How can a nanobody grip a surface where greasy and charged side chains lie side by side? That is the problem posed by this site on a pyridoxamine 5'-phosphate oxidase N-terminal domain-containing protein from Mycobacteriaceae. A largely hydrophobic helical stretch also carries lysine and arginine, while nearby strands and loops mix aromatic rings with polar groups.

The target sequence: MGANLPVPTFDEVCAAKYVLLTTYTKDGRAKPAAVWAAPEDGELLVWTETTSWKVRRIRNTPRVSLAICDVRGKVRSGEIEGTARVLDTEGTQRARAAITRKYGLLGWVLVKASVVRRGSSGTIGLAVTA

The starting nanobody (VHH): QVQLQESGGGLVQPGGSLRLSCAASGSTSNIIVIGWYRQVPGKERELVATILVDGSTYFADSARGRFTISRGNAKNTVYLQMNNLKPEDTAVYYCWSGASPDVPGLTWGQGTQVTVSS

Backbone model:
Amino acid sequence: MGANLPVPTFDEVCAAKYVLLTTYTKDGRAKPAAVWAAPEDGELLVWTETTSWKVRRIRNTPRVSLAICDVRGKVRSGEIEGTARVLDTEGTQRARAAITRKYGLLGWVLVKASVVRRGSSGTIGLAVTA
Amino acid sequence: QVQLQESGGGLVQPGGSLRLSCAASGSTSNIIVIGWYRQVPGKERELVATILVDGSTYFADSARGRFTISRGNAKNTVYLQMNNLKPEDTAVYYCWSGASPDVPGLTWGQGTQVTVSS
Repeated sequence: MGANLPVPTFDEVCAAKYVLLTTYTKDGRAKPAAVWAAPEDGELLVWTETTSWKVRRIRNTPRVSLAICDVRGKVRSGEIEGTARVLDTEGTQRARAAITRKYGLLGWVLVKASVVRRGSSGTIGLAVTA
Repeated sequence: QVQLQESGGGLVQPGGSLRLSCAASGSTSNIIVIGWYRQVPGKERELVATILVDGSTYFADSARGRFTISRGNAKNTVYLQMNNLKPEDTAVYYCWSGASPDVPGLTWGQGTQVTVSS
């Protein structure tokens, strides 16, 4: 395998088990995080804690980068650019459903456990388009 | 970062009972759910039981009524009590834990064999 990893298509990112979602600070510093992500209607939906720094960063700077990674965030592909937005209540419900469809019973249990721990407003969806 | 160690498996006759233990260590403060999966050779892992941070529990239909799950008071230890065991309960039982949705935090133990046979 060469030192340069191939740049994936958006569809390849959507199919990957783990996605490295990079958000940016106001001064441009990259903040990568490995996430579960699931496709719906041409968008990649991410589900996360409402108070997480990635949500705050996206509200300020919607540009993001996507790569395929392992569970620890080790990259397995090159990066593509995308634009992220924070979803409302209905969109967040769609993101939870998409995660459950993609990740099965483990996804369902993690969604349920997170709602129990944090309440329904304690988690929020993100949509990424490329 | 989280290590899970199962114990309590073994050989038991039909109708018998076993108690499995799962001890979590390492970076356990973010764990929001611990549970048990089992795997029959050649089949996919299936959910058996989970316990959430608030103590609520969820069971697969195959386990409901026969199994219970509980958390130890002073430890990051979760117990699966299996009663009225049947040959179809024979499997490797894995503890697993989940942490934050921001990082996929699923961690699996190494598994403990449960064999139900006369």

Every structure and binding outcome here comes from computation, not measurement. Numbering runs sequentially along each chain and follows no antibody scheme. Mutations are always in the binder, and each trial modifies the incumbent, the best design so far.

In which direction does predicted affinity move with Y58W+G98L+V103A+P104Y? Downward. Beforehand, Y58 in CDR2 rests against target W108 and K112. In CDR3, P104 sits on target A34, G98 grazes target L110, and V103 grazes target A34 and V71. All but V103A add bulk, so crowding is possible, but the variant has no reliable modelled pose to show it.

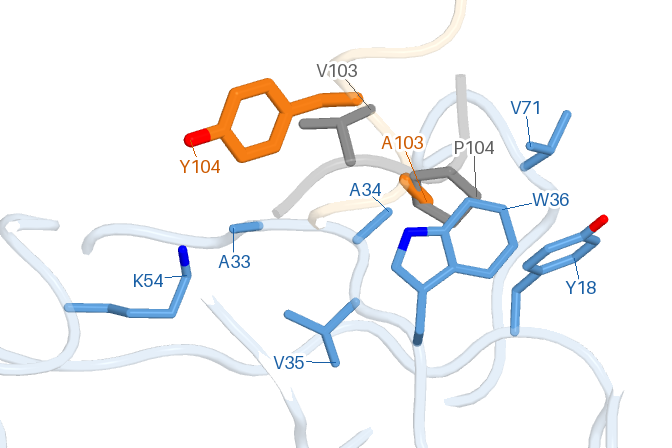
V103A+P104Y near target A34, W36 and V71, with old side chains gray, new ones orange and target residues blue. The close-ups each come from a single predicted structure, whose polar contacts are dashed; a bond that most other predictions lack is treated as absent in the text.

True or false: D102S+L106I would cost some predicted binding? False; it is about the same. In CDR3, serine gives up D102's hydrogen bond to target T48 and salt bridge to target K54. Isoleucine keeps the contact with target W36 and adds target L110. Loss and gain may offset each other, and the starting design stays.

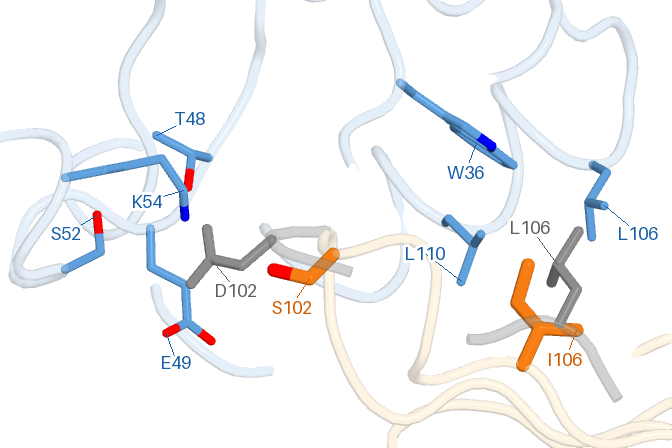
D102S+L106I with target W36, T48, K54 and L110.

A basic question: what does V53S+A99T do to predicted affinity? Raises it. Serine loosens CDR2's contact with target R117, while CDR3 position 99, previously without a steady partner, gains a backbone hydrogen bond to target R118. Binder Y58 also trades target K112 for L105. The new bond may help, though neither mutation is tested alone. Both enter the new incumbent.

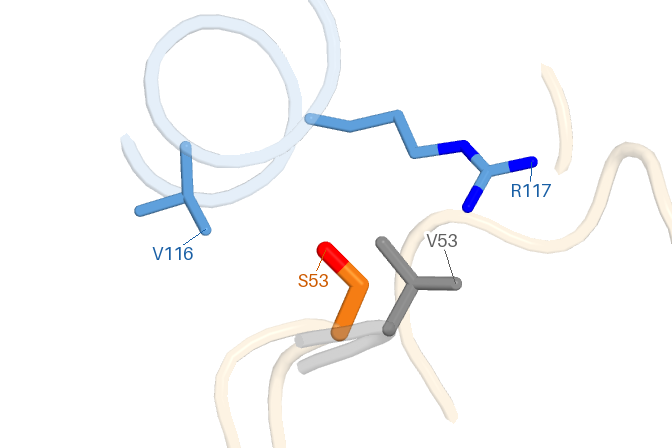
V53S beside target V116 and R117.

How would modelled binding shift if the binder took on S53N+T99Q? It would likely weaken. S53 brushes target V116 and R117, whereas asparagine brushes only the latter. Glutamine preserves the backbone bond to target R118, and binder D102 gains packing against target T48. These small changes do not explain the decline.

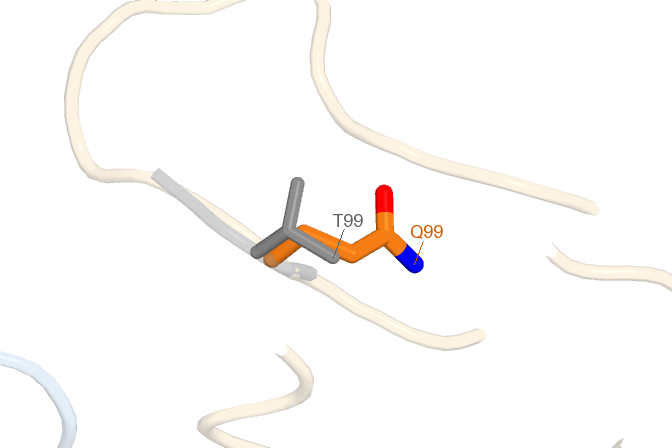
T99Q, with no target residue near enough to draw.

Is the effect of V33D+D54N on predicted affinity positive, negative or null? Strongly negative. In the incumbent, V33 of CDR1 lies against target A113, and D54 of CDR2 against target V116. The variant cannot be placed with confidence. A carboxylate facing a nonpolar helix surface would shed water without gaining a partner, which makes V33D the likelier, but unproven, cause.

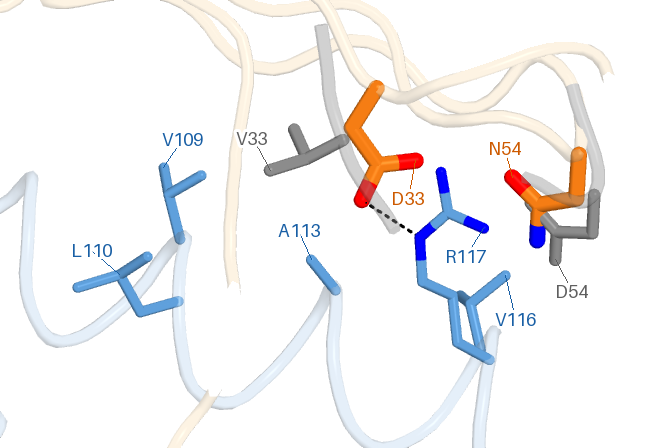
V33D+D54N near target V109, A113 and V116.

Would swapping the incumbent for the T50R+P101V variant improve predicted binding? No, it is a large setback. T50 in CDR2 normally meets target V109, and P101 in CDR3 nestles against target W47, T48 and E49. No dependable pose emerges after the change. A long, charged arginine may fit poorly where threonine meets valine, but this trial cannot separate the mutations.

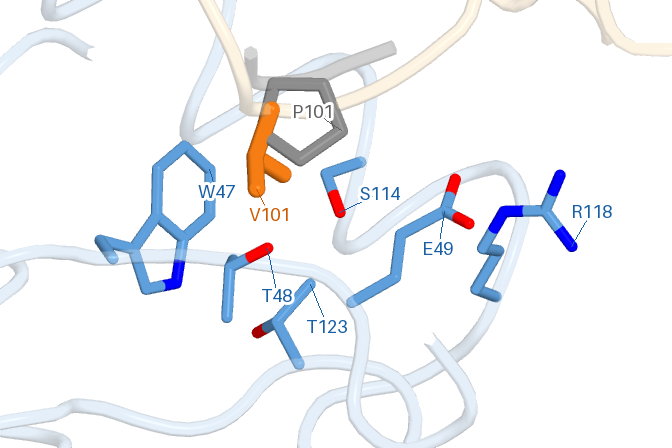
P101V among target W47, T48, E49 and S114.

Which way does computed affinity move with N30D+I32E? Downward. In CDR1, position 30 shifts its glancing contact from target R118 to R117. Glutamate at 32 keeps target R117 and forms a salt bridge with target R118, but loses isoleucine's packing against target A113 and S114. Pairing charges apparently fails to repay the lost fit along the helix.

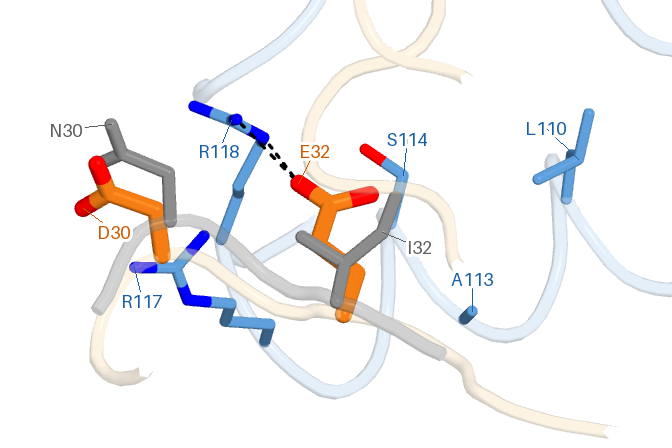
N30D+I32E with target A113, S114, R117 and R118.

True or false: S29Q+Y58I would cost the binder some modelled binding? False; binding is predicted to hold. In CDR1, glutamine loses S29's backbone hydrogen bond to target R117. Isoleucine at 58 stays on target W108 and exchanges target L105 for V109 and K112, suggesting that an aliphatic group can stand in for the ring. The incumbent remains.

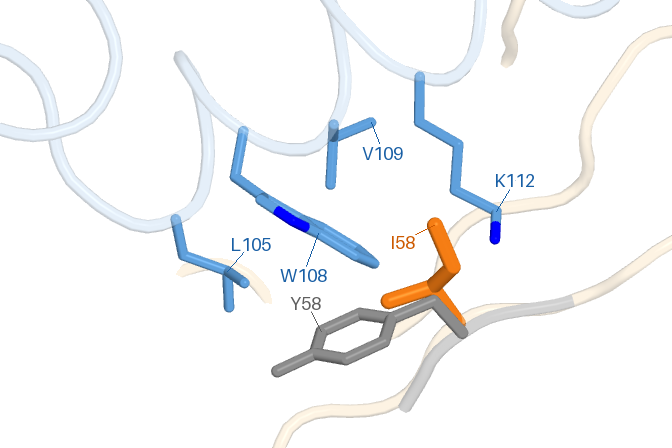
Y58I beside target L105, W108, V109 and K112.

What, simply put, does I31Y+P104Q do to expected affinity? Leaves it about where it is. CDR1 position 31 only skims target R117 with either side chain, and glutamine at 104 eases away from target A34. Binder L52, Y58 and L106 each lose some packing too, without evident cost. Neither mutation is kept.

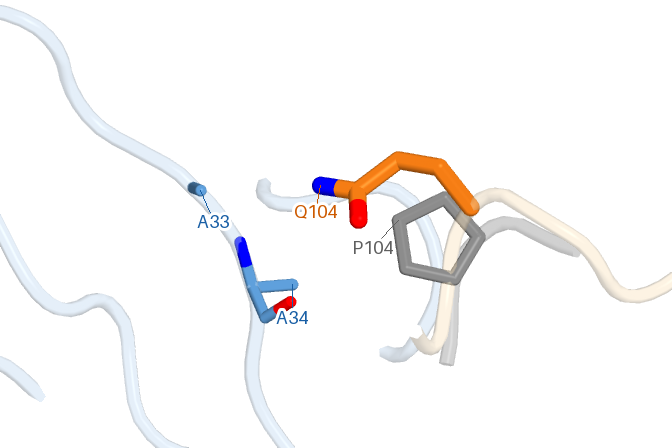
P104Q next to target A33 and A34.

How would predicted binding shift with I32H+D54E+P104F+L106R? It would likely weaken. Histidine loses target A113 and S114, glutamate lets go of target V116, phenylalanine moves from target A34 to V35, and arginine scarcely reaches target L110, which leucine packed against. Binder V33 and T50 also lose their helix contacts. A broadly loosened grip on the helix is a plausible cause.

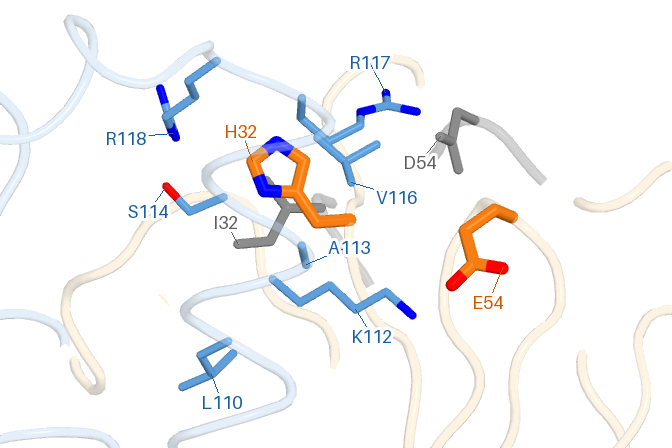
I32H+D54E near target A113, S114, V116 and R117.

Is the computed effect of Y58R+L106D on affinity positive, negative or null? Negative. Arginine retains target W108 but loses target L105, and aspartate leaves target L110 for a faint touch on the target's own L106. Although binder V33, L52 and D102 gain packing, placing charges beside these hydrophobic residues probably costs more.

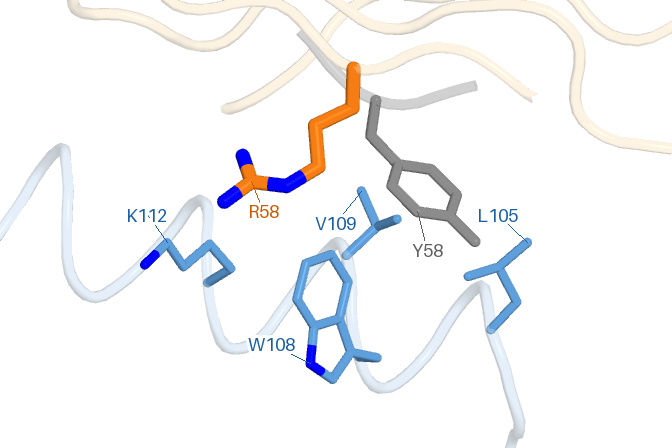
Y58R with target L105, W108, V109 and K112.

Would replacing the incumbent with the S100N+P101Y variant improve modelled binding? No, a setback. In CDR3, asparagine loses S100's hydrogen bond to target E49. Tyrosine gives up target T48 but reaches target S114 and T123 and hydrogen-bonds to target R118. Meanwhile, binder Y58, P104 and L106 lose packing, so accommodating the ring may displace other parts of the interface.

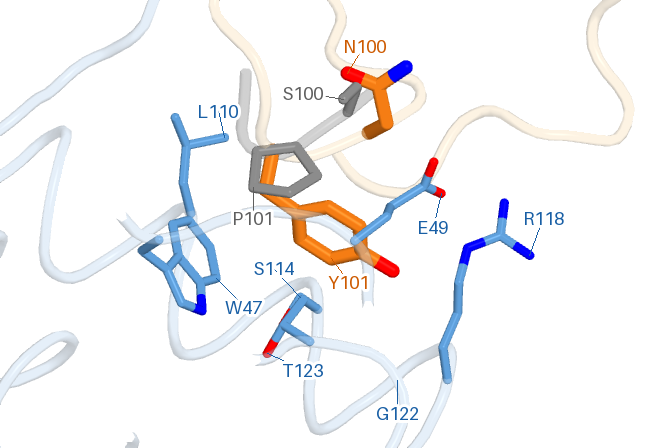
S100N+P101Y among target W47, E49, R118 and T123.

Where does predicted affinity go with L52S+T99S+P101T+P104V? Downward. In CDR2, L52's packing against target K112 and A113 dwindles to a light touch on the latter. Position 99 loses its bond to target R118, threonine at 101 merely skims target E49, and valine at 104 hardly meets target A34. With contacts thinning at every mutated position, no single change can be blamed.

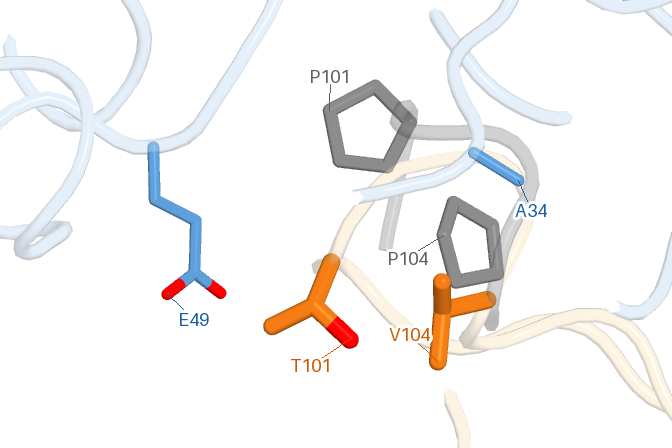
P101T+P104V near target A34 and E49, with the old binder overlaid on the new pose.

True or false: S29F+I32Y+S53H+D54N would sacrifice some predicted binding? False; it is retained. Phenylalanine keeps the backbone bond to target R117, and tyrosine covers target A113, S114 and R117 as isoleucine does. Histidine settles more closely against target V116 and R117, while asparagine still meets target V116. Preserved helix coverage may explain the tie, despite packing losses at binder L52, Y58 and P104. The incumbent stays.

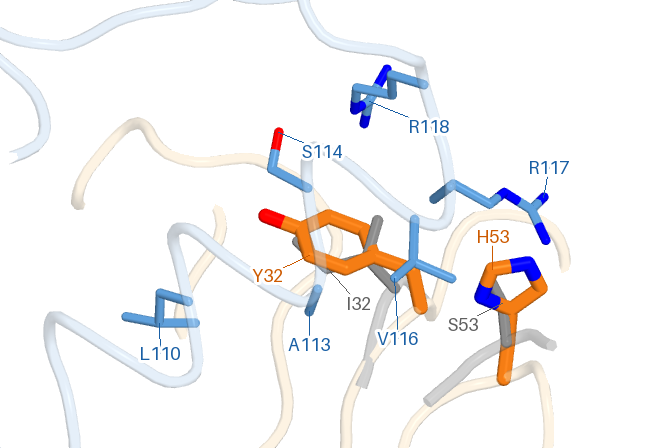
I32Y+S53H beside target A113, S114, V116 and R117.

Another plain question: what does L52R+D102E do to modelled affinity? Reduces it. Arginine keeps leucine's contacts with target K112 and A113, but brings a positive charge toward that lysine. Glutamate keeps the salt bridge to target K54, yet loses the hydrogen bond to target T48 and approaches the negative target E49. Either repulsion could contribute, as could binder P104's loss of target A34.

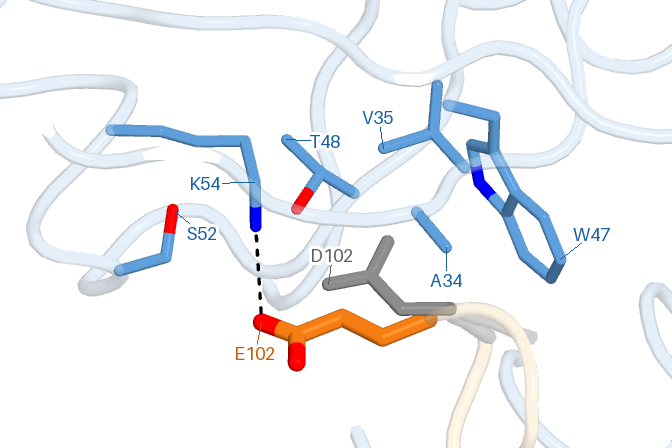
D102E with target W47, T48 and K54.

How would computed binding shift if the binder took on N30S+P101V+D102E+L106Q? It would probably strengthen. Serine gains a backbone hydrogen bond to target R117. Valine gains one to target W36 and lies against target W47, E49 and S114. Glutamate holds target T48 and K54 and bonds to the backbone of target E49, despite the nearby like charge. Glutamine moves from target L110 to W36.

All four mutations pass into the new incumbent. P101V and D102E have each appeared in a losing trial, so a failed combination need not condemn its members.

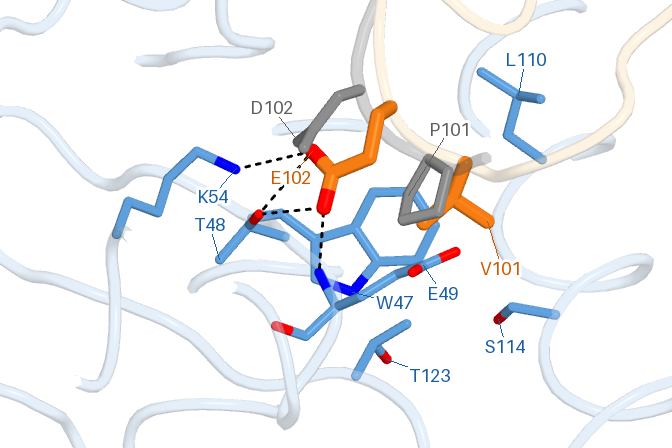
P101V+D102E among target W47, T48, E49 and K54.

Is the effect of S30G+L52M on expected affinity positive, negative or null? Negative. Glycine loses the backbone bond to target R117, while methionine keeps target K112 and A113 and adds target V109. Binder V33 and V101 gain packing as well. The lost bond, or the greater flexibility of both new residues, may outweigh those additions.

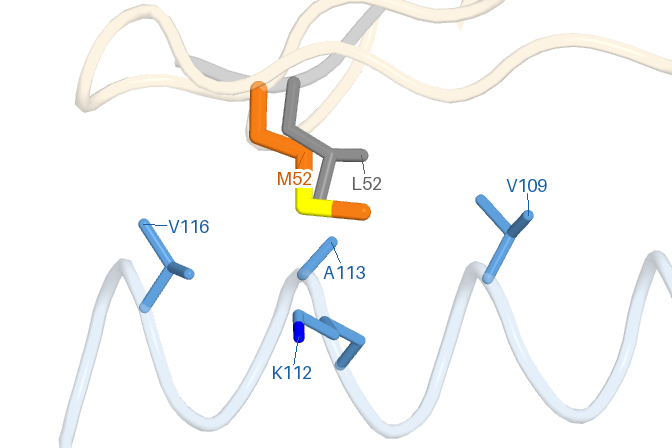
L52M beside target V109, K112 and A113.

Would swapping the incumbent for the G98A+G105S variant improve predicted binding? Yes, a large improvement. Neither CDR3 glycine has a steady target contact. Afterward, alanine just grazes target L110, serine still has no steady partner, and binder V33 gains target V109. Direct contacts hardly explain so large a gain. Replacing glycines restricts backbone freedom and may favor a loop shape suited to the site. Both mutations are kept.

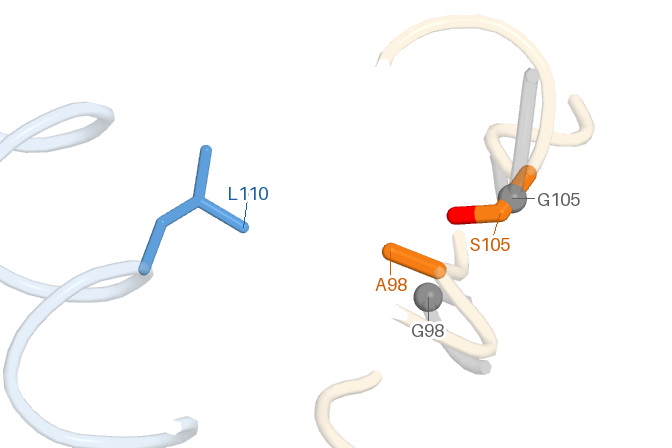
G98A+G105S with target L110.

The best design overall carries N30S+V53S+G98A+A99T+P101V+D102E+G105S+L106Q. It is predicted to bind far better than the start, with a confidently modelled interface.

Its sequence: QVQLQESGGGLVQPGGSLRLSCAASGSTSSIIVIGWYRQVPGKERELVATILSDGSTYFADSARGRFTISRGNAKNTVYLQMNNLKPEDTAVYYCWSATSVEVPSQTWGQGTQVTVSS

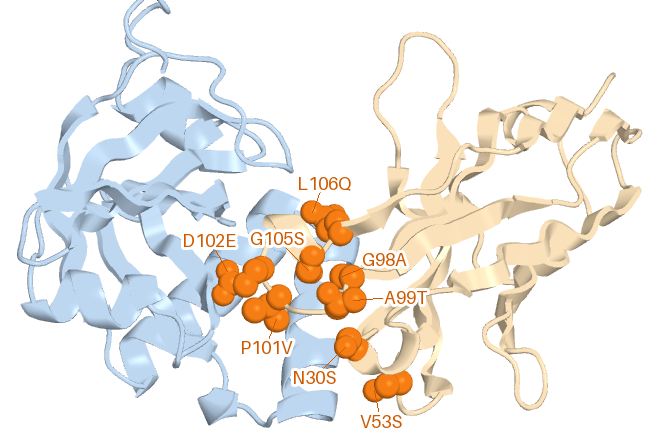
The whole final complex, with the target pale blue, the binder pale orange and side chains that differ from the start as orange spheres.

Along the target helix, the predictions favor a mostly uncharged, hydrophobic binder face. Framework L47 and W96 cover target L106, V33 and T50 meet target V109, and I32 and L52 share target A113. Y58 lies against target W108 and V109. Tyrosine at 32 and isoleucine at 58 are tolerated in the combinations tried. Target R117 is held through backbone hydrogen bonds from binder positions 29 and 31, where side-chain identity appears less important.

Across the target's strands and loops, the predictions favor a CDR3 that combines compact packing with polar bonds. V101 fits against target W47, and V103 against target Y18, W36 and V71. Acidic E102 pairs with target K54 and bonds to target T48, Q106 bonds to target Y18, and both P104 and Q106 make backbone bonds to target R72. Alanine at 98 and serine at 105 are, as a pair, preferred over glycines.

Because mutations are tested in groups, the warnings remain inferences. The predictions argue against new charges at binder positions 32, 33, 50, 52, 58 and 106, against thinning the packing at 52 and 101 together, and against gaining a salt bridge at the expense of a close fit to the helix.